# Designing a minibinder for a bacterial aspartyl protease

Target protease: MGRITLKIKVENLEDILRAERGQLAPEQVRSVQVDALVDTGATLLCLPANAIAGLGLSLLSTRKITTANGPVEIRLFRGARLTIFNRTCTVDVMELQNGVPALIGYVPLEVLDLTLDLKRHAVVPNPEHGDEIVLDLFPCMACHEGGFAPALAGAERRL

Starting binder, 63 residues: EPNLFMPDASPEVDRLYGAFYSRLQELFQRGASDDEYWEAFAILRRANRLYRREQRERRRRQQ

Predicted structure:
Amino acid sequence: MGRITLKIKVENLEDILRAERGQLAPEQVRSVQVDALVDTGATLLCLPANAIAGLGLSLLSTRKITTANGPVEIRLFRGARLTIFNRTCTVDVMELQNGVPALIGYVPLEVLDLTLDLKRHAVVPNPEHGDEIVLDLFPCMACHEGGFAPALAGAERRL
Amino acid sequence: EPNLFMPDASPEVDRLYGAFYSRLQELFQRGASDDEYWEAFAILRRANRLYRREQRERRRRQQ
Repeated sequence: MGRITLKIKVENLEDILRAERGQLAPEQVRSVQVDALVDTGATLLCLPANAIAGLGLSLLSTRKITTANGPVEIRLFRGARLTIFNRTCTVDVMELQNGVPALIGYVPLEVLDLTLDLKRHAVVPNPEHGDEIVLDLFPCMACHEGGFAPALAGAERRL
Repeated sequence: EPNLFMPDASPEVDRLYGAFYSRLQELFQRGASDDEYWEAFAILRRANRLYRREQRERRRRQQ
């Protein structure tokens, strides 16, 4: 079981904005908190369909493909606010079928200025940017080797 | 634009995405372990790496 998991909070961004304007009670903001598998070789945040529906996210795009096992529909959703370690950003979400674990890829991690510390098997703040929070997480299985690298300063500063 | 997600994806990128979703369906039907899901996500990683490489080459050729 050499994989890394990360506790994440995902919220409906429109609900947050309405709550900030006094148009929705804070407890009415649609939200989920889940443990996501970390895979820096993946690109996006991925959530099962029922979590996306419970969050009330809006469909952004669909790609239909034909496979030997029949048609497959890939859906992308928008308007999710992601929080990890008190860092927040807005992200697109790729839909997975129900029952599949949530997955967090490299884009959200780069946007939040987080990096993989292979020595500690943990996701940590990028130490080159002055914030360092190091948490011991579950050991990763050979740390995917997905080419995860520090990116520019987190998108939180650019929102 | 209805195809904003992965515009101009090659047939091989689409094949890898199809294989990924088919693998997830098999794992769900079996009640598979988290390790098996972890291994299935490697297919998604391959698809995304290929797509990004194709997009870089496309942009380079447009110079």

The binder meets the target with a loop and two helices. The loop and first helix cover a hydrophobic patch around target Ile74 and Met94, with Arg63 at its edge. The second helix lies across target Arg3, Leu37 and Val100.

All structures and changes in binding here come from calculation, and none has been checked by experiment. Each candidate carries swaps in the binder and is compared with the template, the best design so far.

## Candidate 1

Q: Asp34, in the second helix, forms a salt bridge with target Arg3. What does Asp34→Leu do?

A: It gives a better predicted binder, which becomes the template. Leu34 rests against target Arg3, Leu37 and Pro101. Covering this largely nonpolar surface probably repays the lost salt bridge.

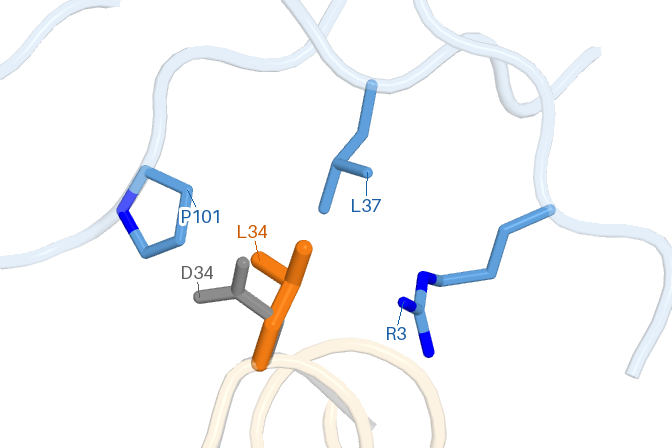
Asp34→Leu beside target Arg3, Leu37 and Pro101, with the old side chain gray, the new one orange and target residues blue. Throughout, dashed lines are the polar contacts of just the one model drawn; the text goes by what most predictions agree on, which may be fewer bonds.

## Candidate 2

Q: Leu24, in the first helix, touches target Gln97 and Val100. How does Leu24→Phe fare?

A: The calculation strongly disfavors it and yields no reliable complex. The rigid ring may be too bulky for the space against this target loop.

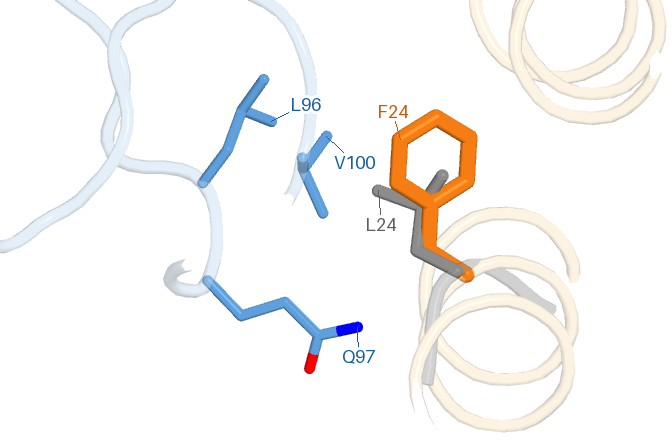
Leu24→Phe near target Leu96, Gln97 and Val100.

## Candidate 3

Q: Leu4 grazes target Ser61. Phe5 hydrogen-bonds to that serine through its backbone and contacts target Ile74, Leu76 and Met94, while Tyr37 covers target Val100 and Pro101. What follows from Leu4→Ser + Phe5→Met + Tyr37→Arg?

A: This is a much poorer predicted binder, with no dependable pose. Putting a charge against valine and proline could be costly, but no swap is isolated.

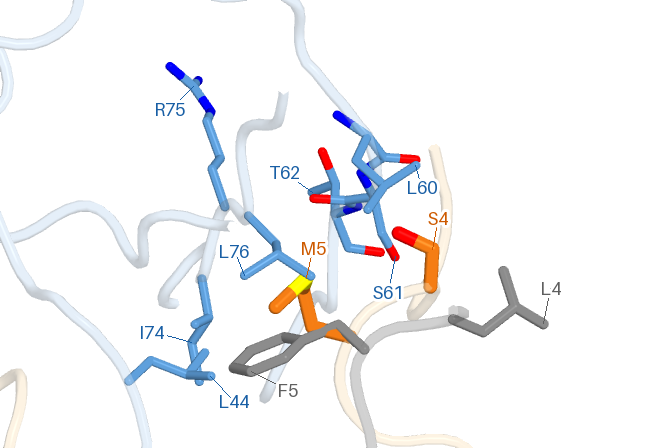
Leu4→Ser and Phe5→Met, laid onto the template's pose, near target Ser61, Ile74 and Leu76.

## Candidate 4

Q: Phe5 sits on the hydrophobic patch, Asp14 pairs with target Arg63 and touches Ile65, and Trp38 spans target Arg3 and Leu37 through Asp39. What about Phe5→Trp + Asp14→Thr + Trp38→Glu?

A: It is heavily disfavored by the calculation, and its placement is uncertain. Crowding at position 5, a lost salt bridge, or a new acid near target Asp39 could each contribute.

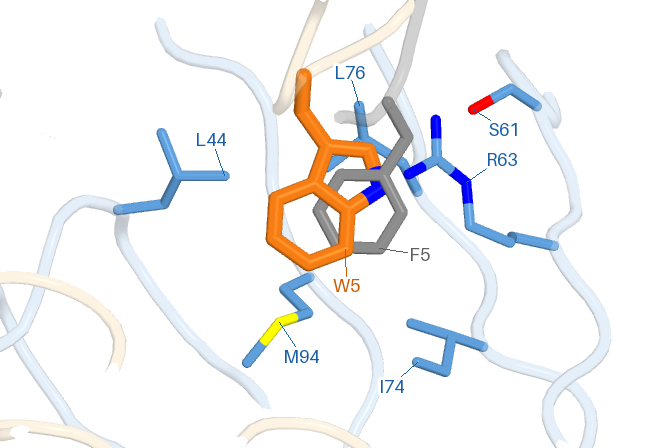
Phe5→Trp near target Ile74, Leu76 and Met94.

## Candidate 5

Q: Ala9's backbone hydrogen-bonds to target Arg63. Tyr21 contacts target Val72 and Ile74 and bonds to Glu95's backbone, and Leu34 touches target Arg3, Leu37 and Pro101. How does Ala9→Asp + Tyr21→Phe + Leu34→Pro compare?

A: The result is a poorer predicted binder. The pose shifts: Asp9 only brushes target Arg63, Phe21 meets target Ile65, Ile74 and Leu96, and Pro34 keeps just target Arg3. Lost coverage at position 34 is one plausible cause.

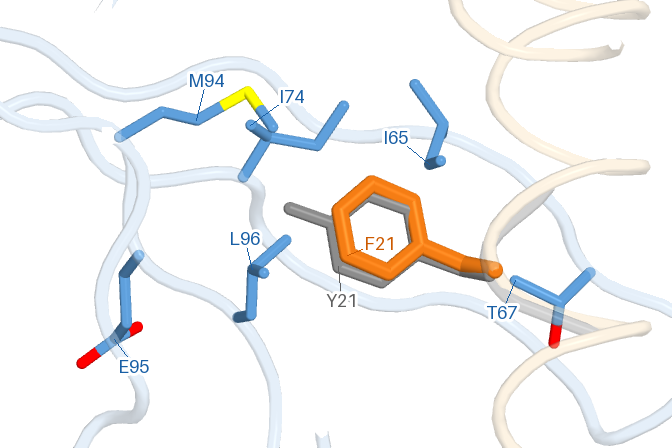
Tyr21→Phe, with the old binder laid onto the new pose, near target Ile65, Ile74 and Leu96.

## Candidate 6

Q: Leu34 and Tyr37 both touch target Pro101, while Arg45 contacts target Gly41 and forms a salt bridge with Asp39. What is expected of Leu34→Gln + Tyr37→Leu + Arg45→His?

A: The calculation disfavors it by a wide margin and cannot place it convincingly. Changing both nonpolar contacts around target Pro101 may loosen the second helix, though histidine could also contribute.

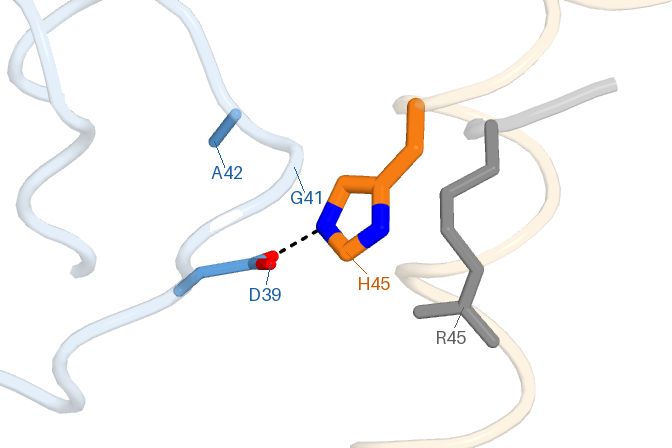
Arg45→His near target Asp39, Gly41 and Ala42.

## Candidate 7

Q: Asp14 meets target Arg63 and Ile65, Phe28 lies on target Asn98 and Gly99, and Leu34 sits beside target Arg3. What does Asp14→Glu + Phe28→Tyr + Leu34→Arg do?

A: It makes a poorer predicted binder. Glu14 keeps the salt bridge but leaves target Ile65, and Tyr28 preserves the old contacts. Arg34 bonds to the backbone of target Asp35 and still touches Leu37 and Pro101, but loses target Arg3. Repulsion between the arginines is a possible reason.

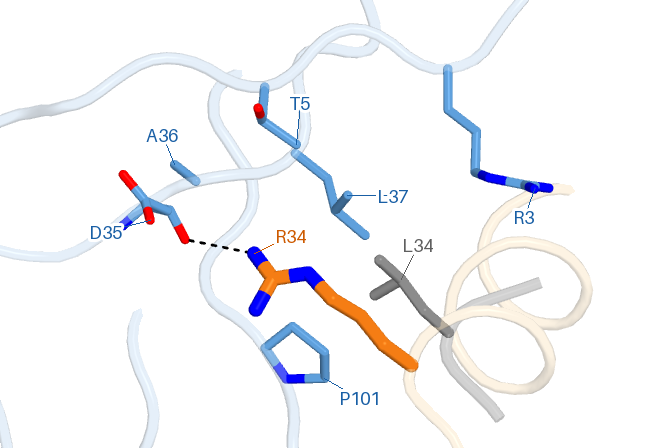
Leu34→Arg near target Arg3, Asp35, Leu37 and Pro101.

## Candidate 8

Q: Asn3 has no lasting target contact, Leu34 covers target Leu37 and its neighbors, and Leu44 touches target Met94. How does Asn3→Asp + Leu34→Phe + Leu44→Ile fare?

A: It is a far poorer predicted binder, without a trustworthy pose. Both helix swaps stay hydrophobic, so shape may matter, although the added charge cannot be excluded.

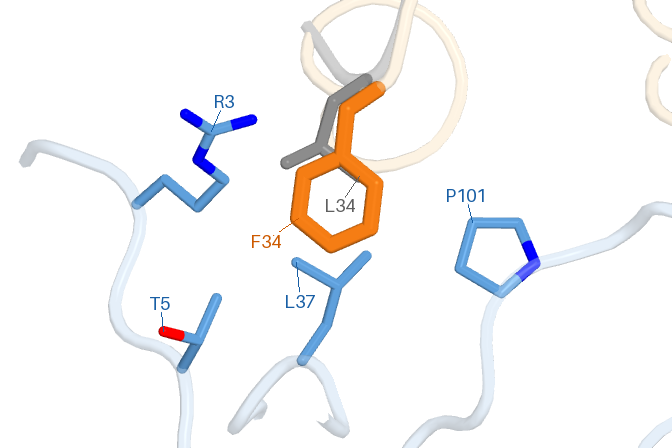
Leu34→Phe near target Arg3, Leu37 and Pro101.

## Candidate 9

Q: Asn48, in the second helix, hydrogen-bonds to target Thr43. What does Asn48→Asp change?

A: The calculation strongly favors it, and it becomes the template. Asp48 lies against target Ala42 and Thr43 and bonds to the latter's backbone. Binder Arg52 now bonds to target Gly41's backbone and touches Tyr106. A carboxylate is a strong hydrogen-bond acceptor, and this one may also steady Arg52, a helical turn away.

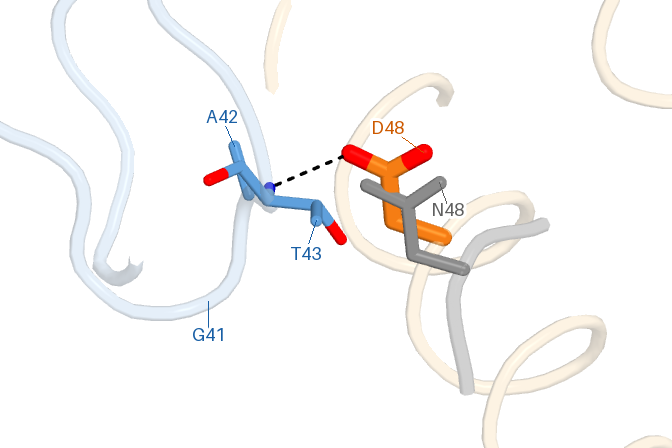
Asn48→Asp beside target Gly41, Ala42 and Thr43.

## Candidate 10

Q: Met6 touches target Arg63 and bonds to it through the backbone, Phe20 contacts target Leu96, and Phe28 covers target Asn98 and Gly99. What comes of Met6→Leu + Phe20→Leu + Phe28→Val?

A: The candidate is a better predicted binder and is carried forward as the template. Leu6 preserves its contacts, Leu20 has no steady partner, and Val28 keeps only target Gly99. Elsewhere, Phe5's backbone bonds to target Arg63, Tyr17 regains target Met94, and Tyr21 meets target Gln97 as Leu24 leaves it. Smaller side chains may let the first helix settle, but the credit cannot be divided.

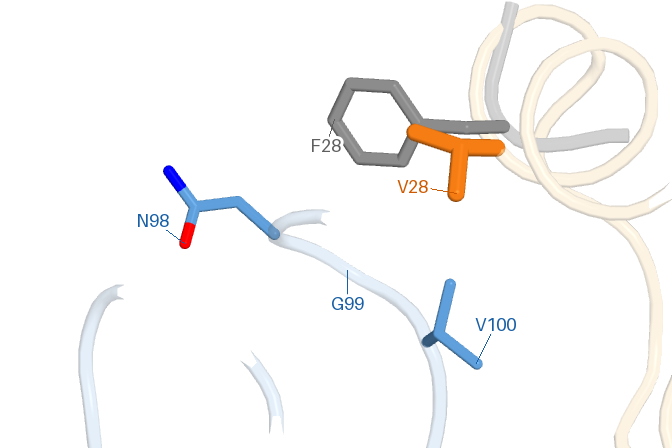
Phe28→Val near target Asn98, Gly99 and Val100.

## Candidate 11

Q: Binder Asp35 forms a salt bridge with target Arg3. How does Asp35→Glu compare?

A: The calculation finds little difference, so the template stays. Glu35 keeps the bridge, suggesting that either acid can reach the flexible arginine.

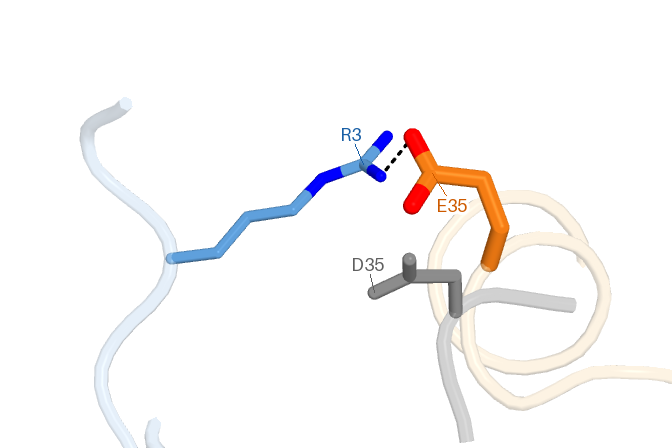
Asp35→Glu beside target Arg3.

## Candidate 12

Q: Leu6 contacts target Arg63. Tyr37 covers target Val100 and Pro101 and bonds to Gly99's backbone, while Arg45 pairs with target Asp39. What about Leu6→Met + Tyr37→Phe + Arg45→Leu?

A: This combination is disfavored by the calculation. Met6 keeps its contacts, and Phe37 retains the packing but lacks the bonding hydroxyl. Leu45 lies on target Asp39, Gly41 and Ala42 with no salt bridge. Leaving those polar groups unpartnered may explain the loss.

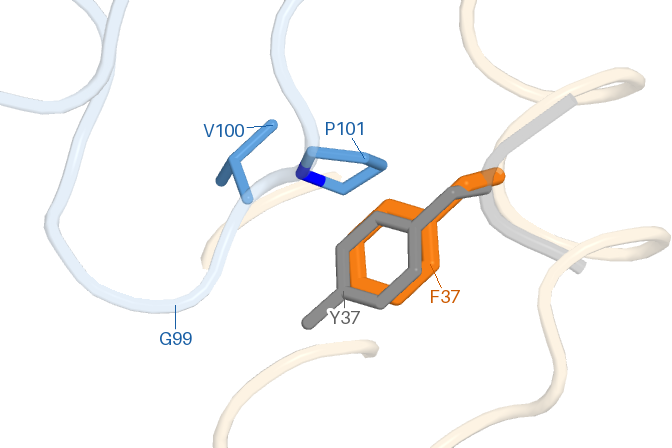
Tyr37→Phe near target Gly99, Val100 and Pro101.

## Candidate 13

Q: Tyr21 contacts target Val72, Ile74 and Gln97 and bonds to Glu95's backbone. What does Tyr21→Phe do alone?

A: Predicted binding is about the same, and the template is kept. Phe21 loses the bond to target Glu95 but adds Met94 and Leu96, apparently an even trade. This hints that candidate 5 suffered from its other swaps, though its template differed.

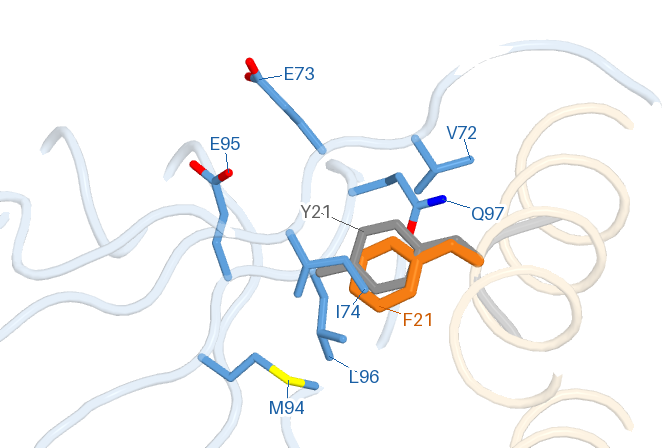
Tyr21→Phe among target Val72, Ile74, Met94, Glu95, Leu96 and Gln97.

## Candidate 14

Q: Pro7 has no regular target partner, Trp38 spans target Arg3 and Leu37 through Asp39, and Arg45 pairs with that aspartate. How does Pro7→Gln + Trp38→Leu + Arg45→Thr fare?

A: The calculation rates it level with the template, which remains. Gln7 stays clear of the target, Leu38 touches only target Arg3, and Thr45 hydrogen-bonds to target Asp39 while touching Gly41. That bond may stand in for the salt bridge. The contacts do not explain why tryptophan is so little missed.

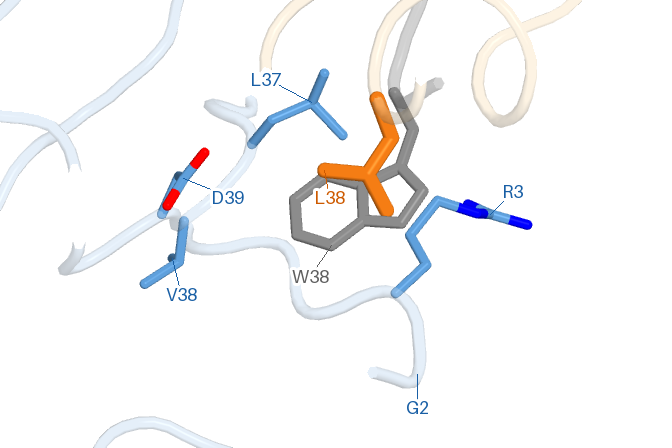
Trp38→Leu near target Arg3, Leu37, Val38 and Asp39.

## Candidate 15

Q: Phe5 rests on target Ile74, Leu76 and Met94, with a backbone bond to Arg63. What does Phe5→Met do alone?

A: It is a comparable predicted binder and does not replace the template. Met5 covers the same patch, while its backbone bond moves to target Ser61. A flexible hydrophobic chain seems sufficient, which points toward the other swaps in candidate 3.

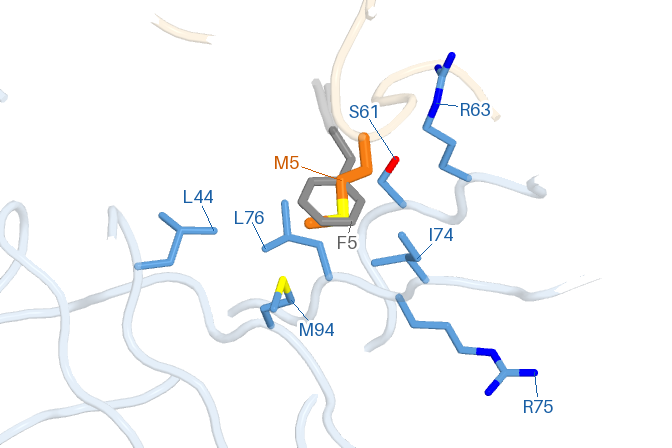
Phe5→Met near target Ser61, Ile74, Leu76 and Met94.

## Candidate 16

Q: Asn3 hydrogen-bonds to target Ser61, Leu6 contacts target Arg63, and Asp48 touches target Ala42 and bonds to Thr43. What follows from Asn3→Ser + Leu6→Pro + Asp48→Val?

A: The calculation strongly disfavors it. Ser3 loses its partner, and Pro6 keeps only the backbone bond. Val48 merely skims the target loop, and binder Arg52 loses its bonds to target Gly41 and Thr43. Given candidate 9, dismantling this polar network is a likely cause, though the other swaps may contribute.

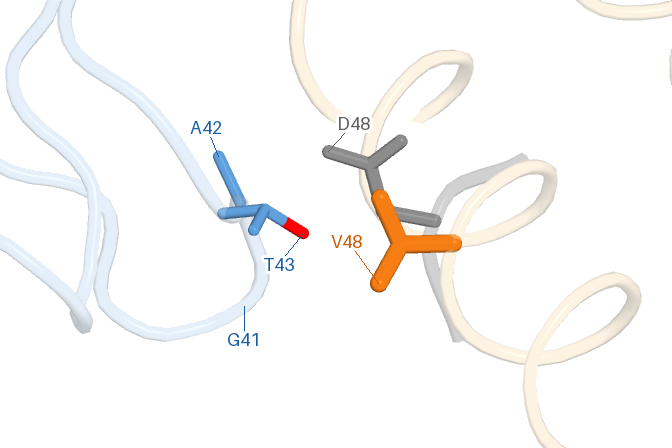
Asp48→Val near target Gly41, Ala42 and Thr43.

## The resulting design

Candidate 10 is the best overall, a far better predicted binder than the start, with a confidently modelled interface. It carries Met6→Leu + Phe20→Leu + Phe28→Val + Asp34→Leu + Asn48→Asp.

Final binder: EPNLFLPDASPEVDRLYGALYSRLQELVQRGASLDEYWEAFAILRRADRLYRREQRERRRRQQ

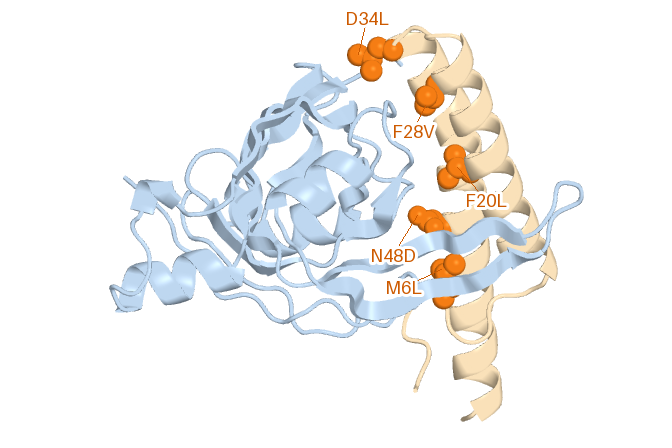
The final complex, with the target pale blue, the binder pale orange and side chains that differ from the start as orange spheres.

## What this target wants

The predictions most clearly favor aspartate at binder position 48, joining Arg52 in hydrogen bonds to the target's Gly41–Thr43 loop. They also favor leucine over aspartate at 34, against target Leu37 and Pro101.

Hydrophobic side chains carry much of the remaining modelled interface. Phe or Met at 5, Tyr17, and Tyr or Phe at 21 cover the patch around target Ile74. Leu24, Tyr37 and Phe41 surround target Val100. Acids at 14 and 35 pair with target Arg63 and Arg3, and Arg or Thr at 45 partners target Asp39. Large rings appear unnecessary at 20, 28 and 38.

The calculations argue directly against phenylalanine at 24. They also caution against replacing Leu34 or Tyr37 and against nonpolar residues at 45 or 48, although those warnings rest on swaps made in combination.